Mutating a minibinder against a bacterial DNA-binding protein

The target was a bacterial DNA-binding protein: MSPESNNLIPGSPKEWLVRAKSNLALARAEKPKEVFWEDMCYNAQQAAEKALKAVLQHFQITFRFIHDLEELIDTLEKSGITFPSDLKQAAVLTQYAIETRYPGHFEEITEADYRQALEIANRLVEWAEDVISAHNRNQELK

The starting binder was: DIFALIRRAARGEELSDEERRYVVRNIFELRQLIRYLLEEAGEDSPAGRFYKYLDEVTEEAKRRLLEYYESQ

Predicted complex (target, then binder):
Amino acid sequence: MSPESNNLIPGSPKEWLVRAKSNLALARAEKPKEVFWEDMCYNAQQAAEKALKAVLQHFQITFRFIHDLEELIDTLEKSGITFPSDLKQAAVLTQYAIETRYPGHFEEITEADYRQALEIANRLVEWAEDVISAHNRNQELK
Amino acid sequence: DIFALIRRAARGEELSDEERRYVVRNIFELRQLIRYLLEEAGEDSPAGRFYKYLDEVTEEAKRRLLEYYESQ
Repeated sequence: MSPESNNLIPGSPKEWLVRAKSNLALARAEKPKEVFWEDMCYNAQQAAEKALKAVLQHFQITFRFIHDLEELIDTLEKSGITFPSDLKQAAVLTQYAIETRYPGHFEEITEADYRQALEIANRLVEWAEDVISAHNRNQELK
Repeated sequence: DIFALIRRAARGEELSDEERRYVVRNIFELRQLIRYLLEEAGEDSPAGRFYKYLDEVTEEAKRRLLEYYESQ
């Protein structure tokens, strides 16, 4: 089955969201024994990052190509988009874009860390879909 | 002491790989707490001025640490 990305405009809000869902699907999958929890958390971080970028792109807000979710959220809020306060904890996922490049045995990412990261990423992707869909409906009514 | 490491990072001082990982592991949640406390206290209170200082120092430490990892 061909990935939906084959029909996407590069850099479009739809492409960002399709790729966010791809990372979310990887984060949600049953973990093979060879995979570390930080690898799963990395996919959760990528899903959240791409969901934020989908919204930023949809509203034509300039943003840096970064992994810092706190900065992306700040950019959204400074632009006047209401961001759910209970999802601001997504900024914590930024660590997973860093730590997977430099693994160590002194600080272990746990299954509990993963489940929190997955829940945040899932809610953020859902929020991004809802925001974009609601805005599109409002534009059609005009 | 994590705040000692954060102050060193914010000043651009060299941290070991272990020290960097420790700060990175904790700094994002710490910043969420600081920013919450700042909002609750208000910038005009003595506590709020302290939280504003912590926000600025931790922001600079975060920025330098992320730049370090991007340069590697």

All structures here were computed, and the effects on binding are estimates that have not been tested experimentally.

With p.Tyr22Arg + p.Val24Ile in the binder's second helix, affinity was predicted to stay about the same. Position 22 had no lasting target contact either way, and Ile24 rested against target Gln95 and Ile98 as valine had, a conservative exchange of branched side chains. Binder Arg25 lost its hydrogen bond to target Gln95. The starting binder remained the parent sequence.

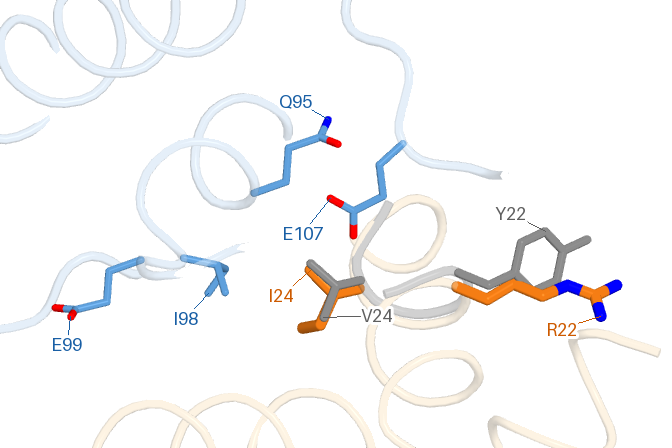
Binder p.Tyr22Arg + p.Val24Ile near target Gln95, Ile98 and Glu107, with old side chains gray, new ones orange and target residues blue. Throughout, dashed lines are the polar contacts of just the one model drawn; the description keeps to bonds found in a majority of the models.

With p.Arg21Lys + p.Tyr22His, the modeled binder appeared to hold about as tightly. Arg21 had grazed target Gly104 and Glu107, whereas Lys21 hydrogen-bonded to the backbone of target His105 and lay against Phe106. Binder His22 brushed target Glu107, and binder Gln32 gained a hydrogen bond to target Glu70. The added contacts brought no clear benefit, and neither mutation was kept.

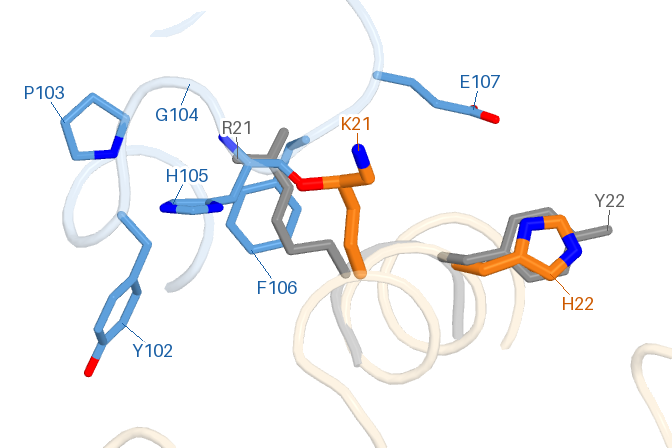
Binder p.Arg21Lys + p.Tyr22His beside target Gly104, His105, Phe106 and Glu107.

The p.Leu66Pro variant's predicted engagement faded sharply. Leu66, in the binder's third helix, had packed against target Asp68 and Ile98, and the variant could not be placed reliably. Proline lacks a backbone amide hydrogen, so it probably disrupted the helix as well as the packing. Leucine stayed.

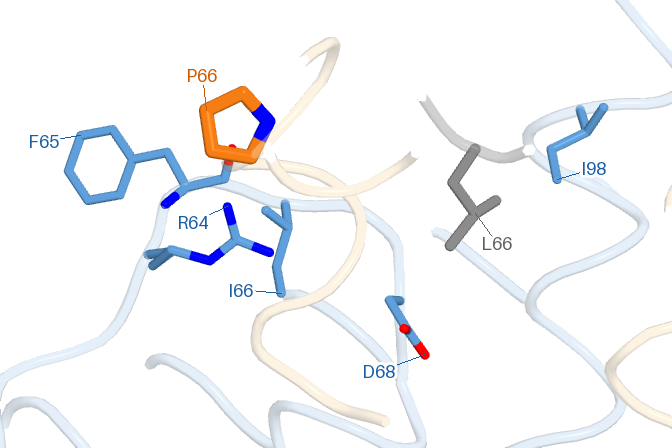
Binder p.Leu66Pro overlaid on the parent pose, near target Asp68 and Ile98.

The prediction for p.Phe28His was that binding went far down. Phe28, in the second helix, had nestled among target Val92, Thr94, Gln95 and Ile98. Histidine gave no dependable binding mode, presumably because its smaller, polar ring suited their hydrocarbon surfaces poorly. It was dropped.

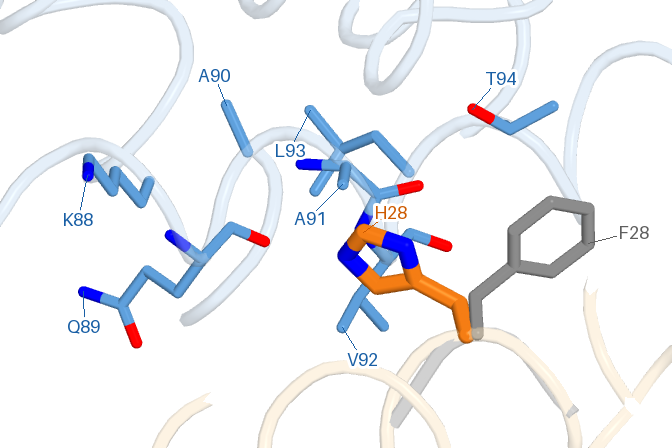
Binder p.Phe28His overlaid on the parent pose, near target Val92 and Thr94.

In the case of p.Tyr69Leu, affinity was expected to decrease. Tyr69, late in the third helix, had reached target Ile98 and Tyr102, while leucine met only Ile98. The shorter side chain probably could not span that surface, and tyrosine was retained.

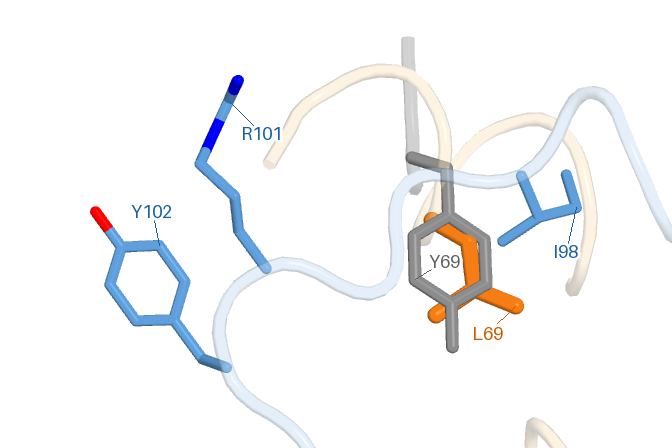
Binder p.Tyr69Leu with target Ile98, Arg101 and Tyr102.

With p.Tyr69His, the binder was modeled to bind less tightly. Histidine likewise kept target Ile98 and lost Tyr102, suggesting that an aromatic ring was insufficient without tyrosine's size. The parent sequence was unchanged.

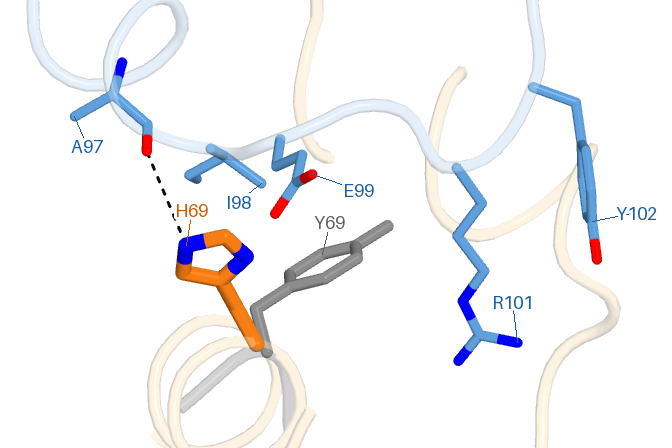
Binder p.Tyr69His with target Ile98, Glu99 and Tyr102.

The p.Glu59Leu variant's predicted engagement intensified. Glu59, in the third helix, had made no persistent target contact, and leucine only grazed target Glu70. So light a touch explained little, but removing a negative charge near an acidic patch may have eased repulsion. This variant became the parent sequence.

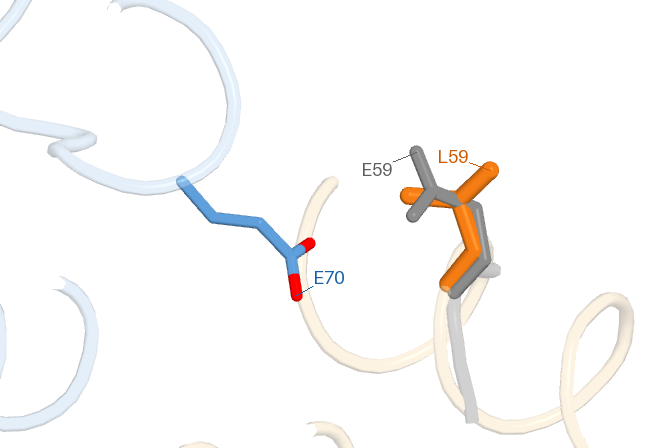
Binder p.Glu59Leu beside target Glu70.

For p.Phe28His on this new parent sequence, computed binding was far down again. Phenylalanine's packing against target Val92, Thr94, Gln95 and Ile98 gave way to an uncertain placement. Leu59 evidently could not compensate, and Phe28 stayed.

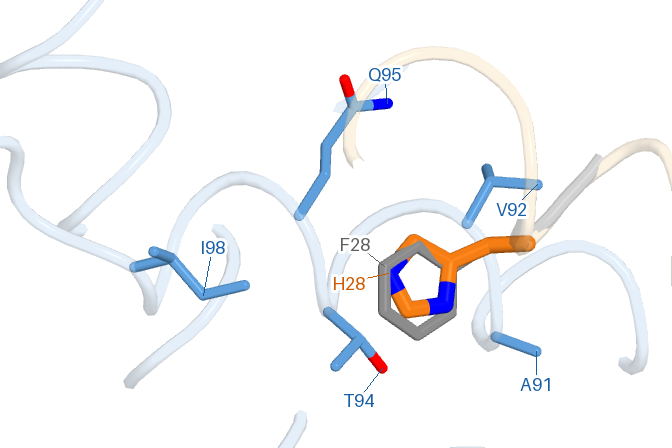
Binder p.Phe28His among target Val92, Thr94, Gln95 and Ile98.

With p.Leu59Arg + p.Glu70Gln, affinity was predicted to decrease greatly. Binder Leu59 had skimmed target Glu70, and the binder's own Glu70, in the third helix, had skimmed target His67. No trustworthy complex emerged, and those faint contacts did not reveal which mutation was responsible. Both were discarded.

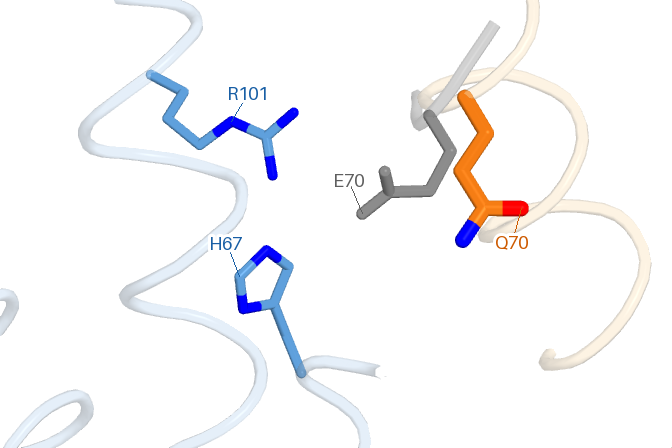
Binder p.Glu70Gln overlaid on the parent pose, near target His67 and Arg101.

With p.Arg25Gly + p.Arg35Pro, the modeled binder appeared to bind far less tightly. Arg25 had hydrogen-bonded to target Gln95 and formed a salt bridge with Asp113, while binder Arg35 had paired with target Glu70 and Asp74. The variant had no reliable placement and was dropped. It removed positive charges facing acidic residues, and both glycine and proline probably destabilized the second helix.

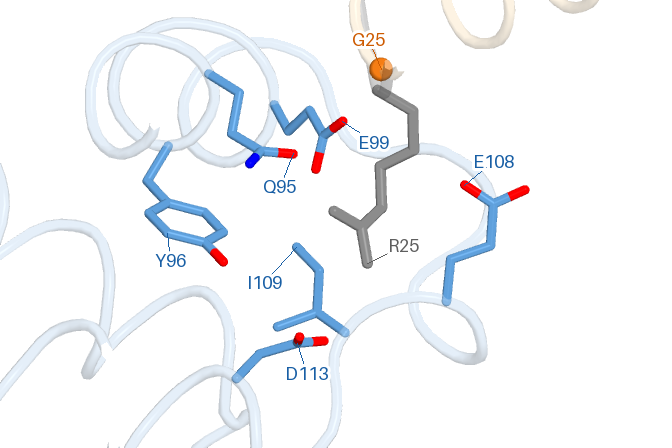
Binder p.Arg25Gly overlaid on the parent pose, near target Gln95, Ile109 and Asp113.

The p.Glu70Thr variant's computed engagement fell steeply. Binder Glu70 had only brushed target His67, yet threonine left the binding mode unresolved. The contacts did not explain this, although both variants lacking this glutamate fared badly, hinting at a role for its charge. Glutamate was retained.

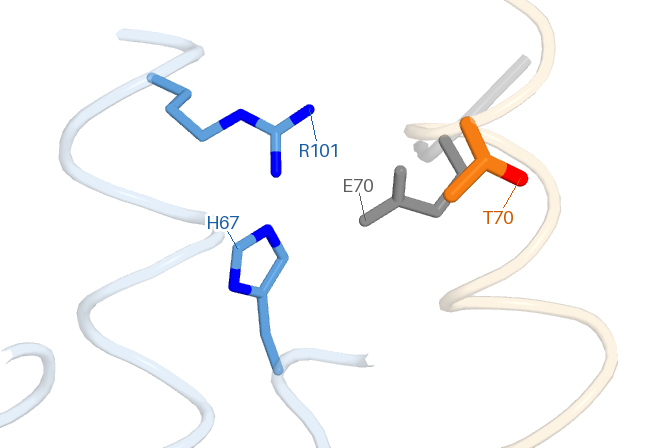
Binder p.Glu70Thr overlaid on the parent pose, near target His67 and Arg101.

The call for p.Val24Arg was that predicted binding stayed roughly flat. Arginine kept valine's contact with target Ile98, gave up Gln95 and reached Glu38 for a salt bridge. The new charge pair may have offset the lost packing. Valine stayed.

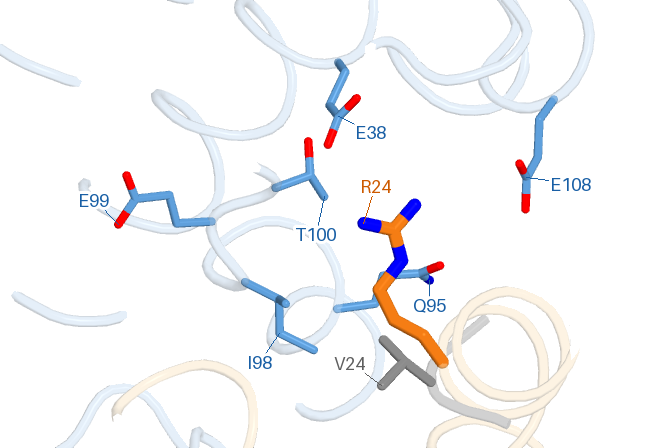
Binder p.Val24Arg with target Glu38, Gln95 and Ile98.

In the case of p.Arg31Trp, affinity was expected to drop sharply. Arg31, in the second helix, had formed a salt bridge with target Glu70, and the tryptophan variant found no convincing pose. A bulky neutral ring was probably a poor partner for that acidic surface, and it was not kept.

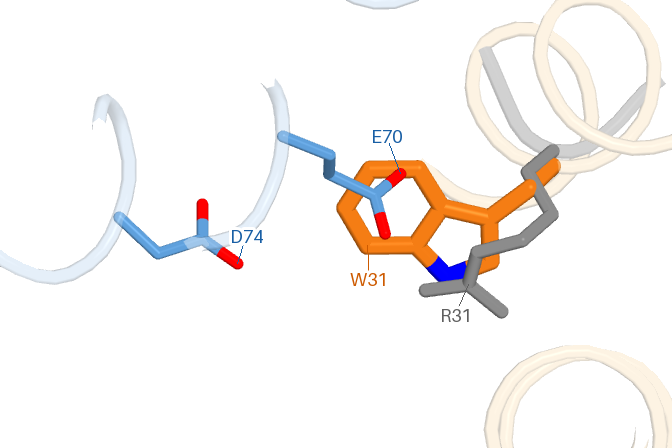
Binder p.Arg31Trp overlaid on the parent pose, near target Glu70 and Asp74.

With p.Tyr36Gln + p.Glu43Pro, the binder was predicted to bind more tightly. Neither position 36 in the second helix nor position 43 in the following loop consistently touched the target, before or after, so contacts offered no explanation. Proline may have stiffened the loop, but neither mutation was tried alone. Both entered the parent sequence.

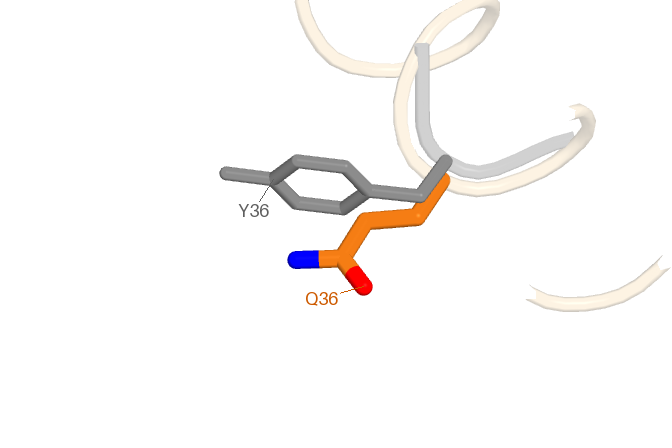
Binder p.Tyr36Gln, with no target residue close enough to draw.

The p.Asp17Glu + p.Arg25Ser variant's modeled engagement faded greatly. Position 17, in the second helix, lost a faint touch on target Tyr102. Ser25 lay against target Glu107 but lacked arginine's bonds to Gln95 and Asp113. Contacts shifted elsewhere too: binder Arg21 and Val24 left target Thr100 and Gln95, respectively, for Phe106. Losing arginine's reach and charge seemed the likelier cause, though the pairing left that unproven. Neither mutation was carried forward.

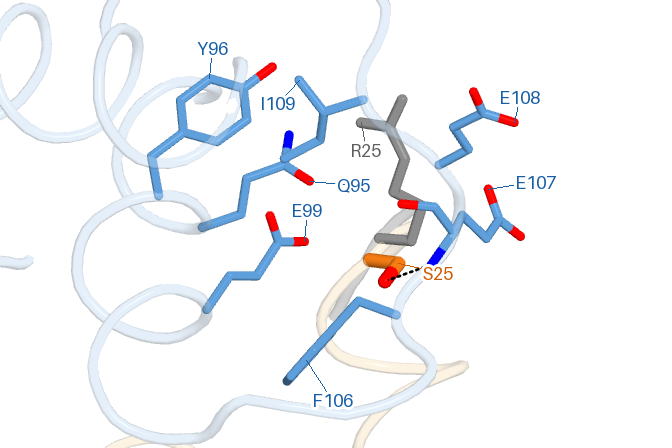
Binder p.Arg25Ser with target Gln95, Phe106 and Glu107.

For p.Arg35Ala, predicted binding was far down. Alanine made no lasting contact where arginine had formed salt bridges with target Glu70 and Asp74, and binder Gln32 also lost its hold on target Glu70 and Ala91. This single mutation suggested that the acidic patch needed a long, positive side chain here. Arg35 stayed.

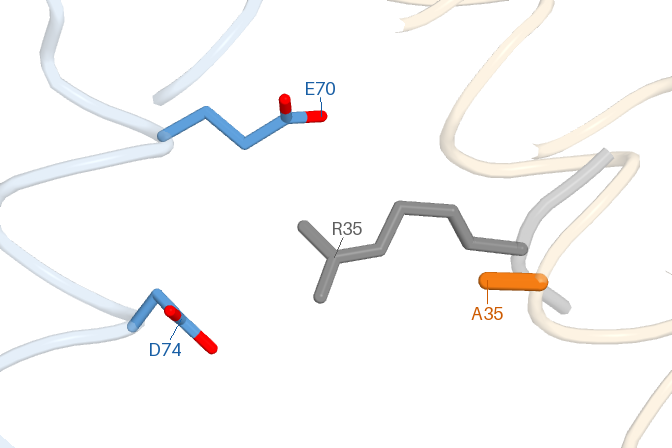
Binder p.Arg35Ala with target Glu70 and Asp74.

With p.Val24Leu, affinity was computed to decrease steeply. Leucine kept target Ile98 but lost Gln95, as arginine had done without penalty. Here, however, binder Phe28 also came off target Ile98, and binder Arg21 off target Thr100 and Tyr102. Leucine branches farther from the backbone than valine or isoleucine, which may have disturbed its neighbors. It was discarded.

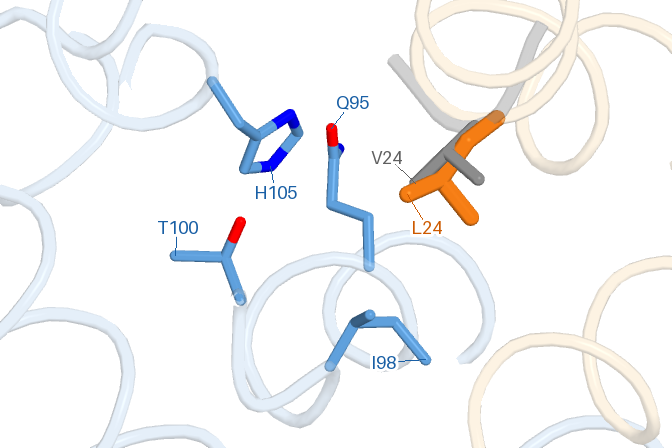
Binder p.Val24Leu with target Gln95, Ile98 and Thr100.

With p.Gln32Val, the modeled binder appeared to hold more tightly. Gln32, in the second helix, had hydrogen-bonded to target Glu70 and touched Ala91. Valine settled against target Gln89 instead, while binder Glu29 gained packing with target Val92 and binder Arg21 lost target Tyr102. A compact nonpolar side chain may have let the helices fit together better, outweighing the lost hydrogen bond. This became the parent sequence.

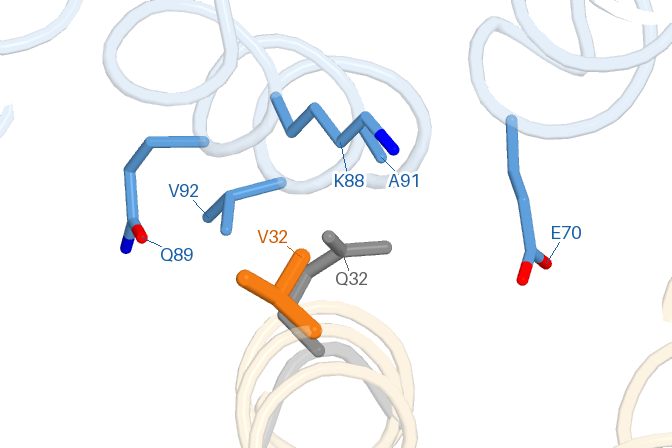
Binder p.Gln32Val with target Glu70, Gln89, Ala91 and Val92.

The p.Val24Met + p.Arg35Lys variant's predicted engagement weakened. Met24 kept target Ile98 and traded Gln95 for Phe106. Binder Lys35 preserved the salt bridges to target Glu70 and Asp74, but not arginine's packing against Glu70. Among other shifts, binder Arg25 lost its salt bridge to target Asp113, and binder Phe28 left target Ile98. Either mutation could have been responsible, and neither was kept.

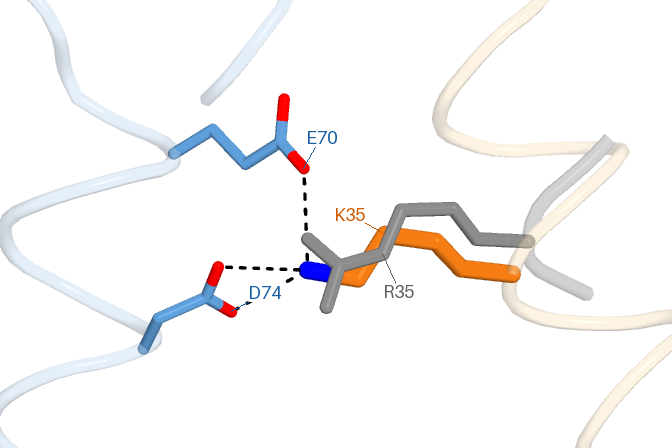
Binder p.Arg35Lys with target Glu70 and Asp74.

The best design carried p.Gln32Val + p.Tyr36Gln + p.Glu43Pro + p.Glu59Leu and was predicted to bind far better than the start: DIFALIRRAARGEELSDEERRYVVRNIFELRVLIRQLLEEAGPDSPAGRFYKYLDEVTLEAKRRLLEYYESQ

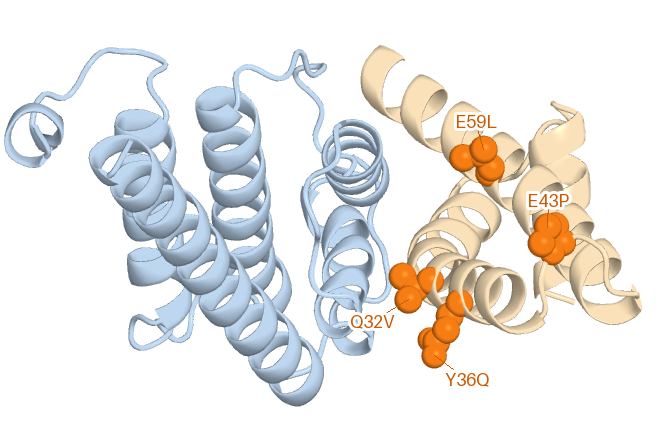
The whole final complex, with the target pale blue, the binder pale orange and side chains that differ from the start as orange spheres.

Overall, the predictions favored a hydrophobic center flanked by positive charge. On the binder, that center was Phe28 against target Val92, Thr94, Gln95 and Ile98, with binder Val24, Leu66 and the large ring of Tyr69 also gathered around target Ile98. The charge came from binder Arg25 facing target Asp113, and from binder Arg31, Arg35 and Lys62 facing the acidic patch of target Asp68, Glu70 and Asp74, although Lys62 itself was never varied.

Around that core, the models preferred a compact valine at binder position 32, leucine over glutamate at 59, and Gln36 with Pro43 as a pair. They argued against proline in the contacting helices, smaller side chains at 28 or 69, removing the salt-bridging arginines, and replacing the binder's Glu70. Binder position 24 seemed sensitive to shape, tolerating isoleucine and arginine but not leucine, so even a conservative mutation there could carry a large predicted cost.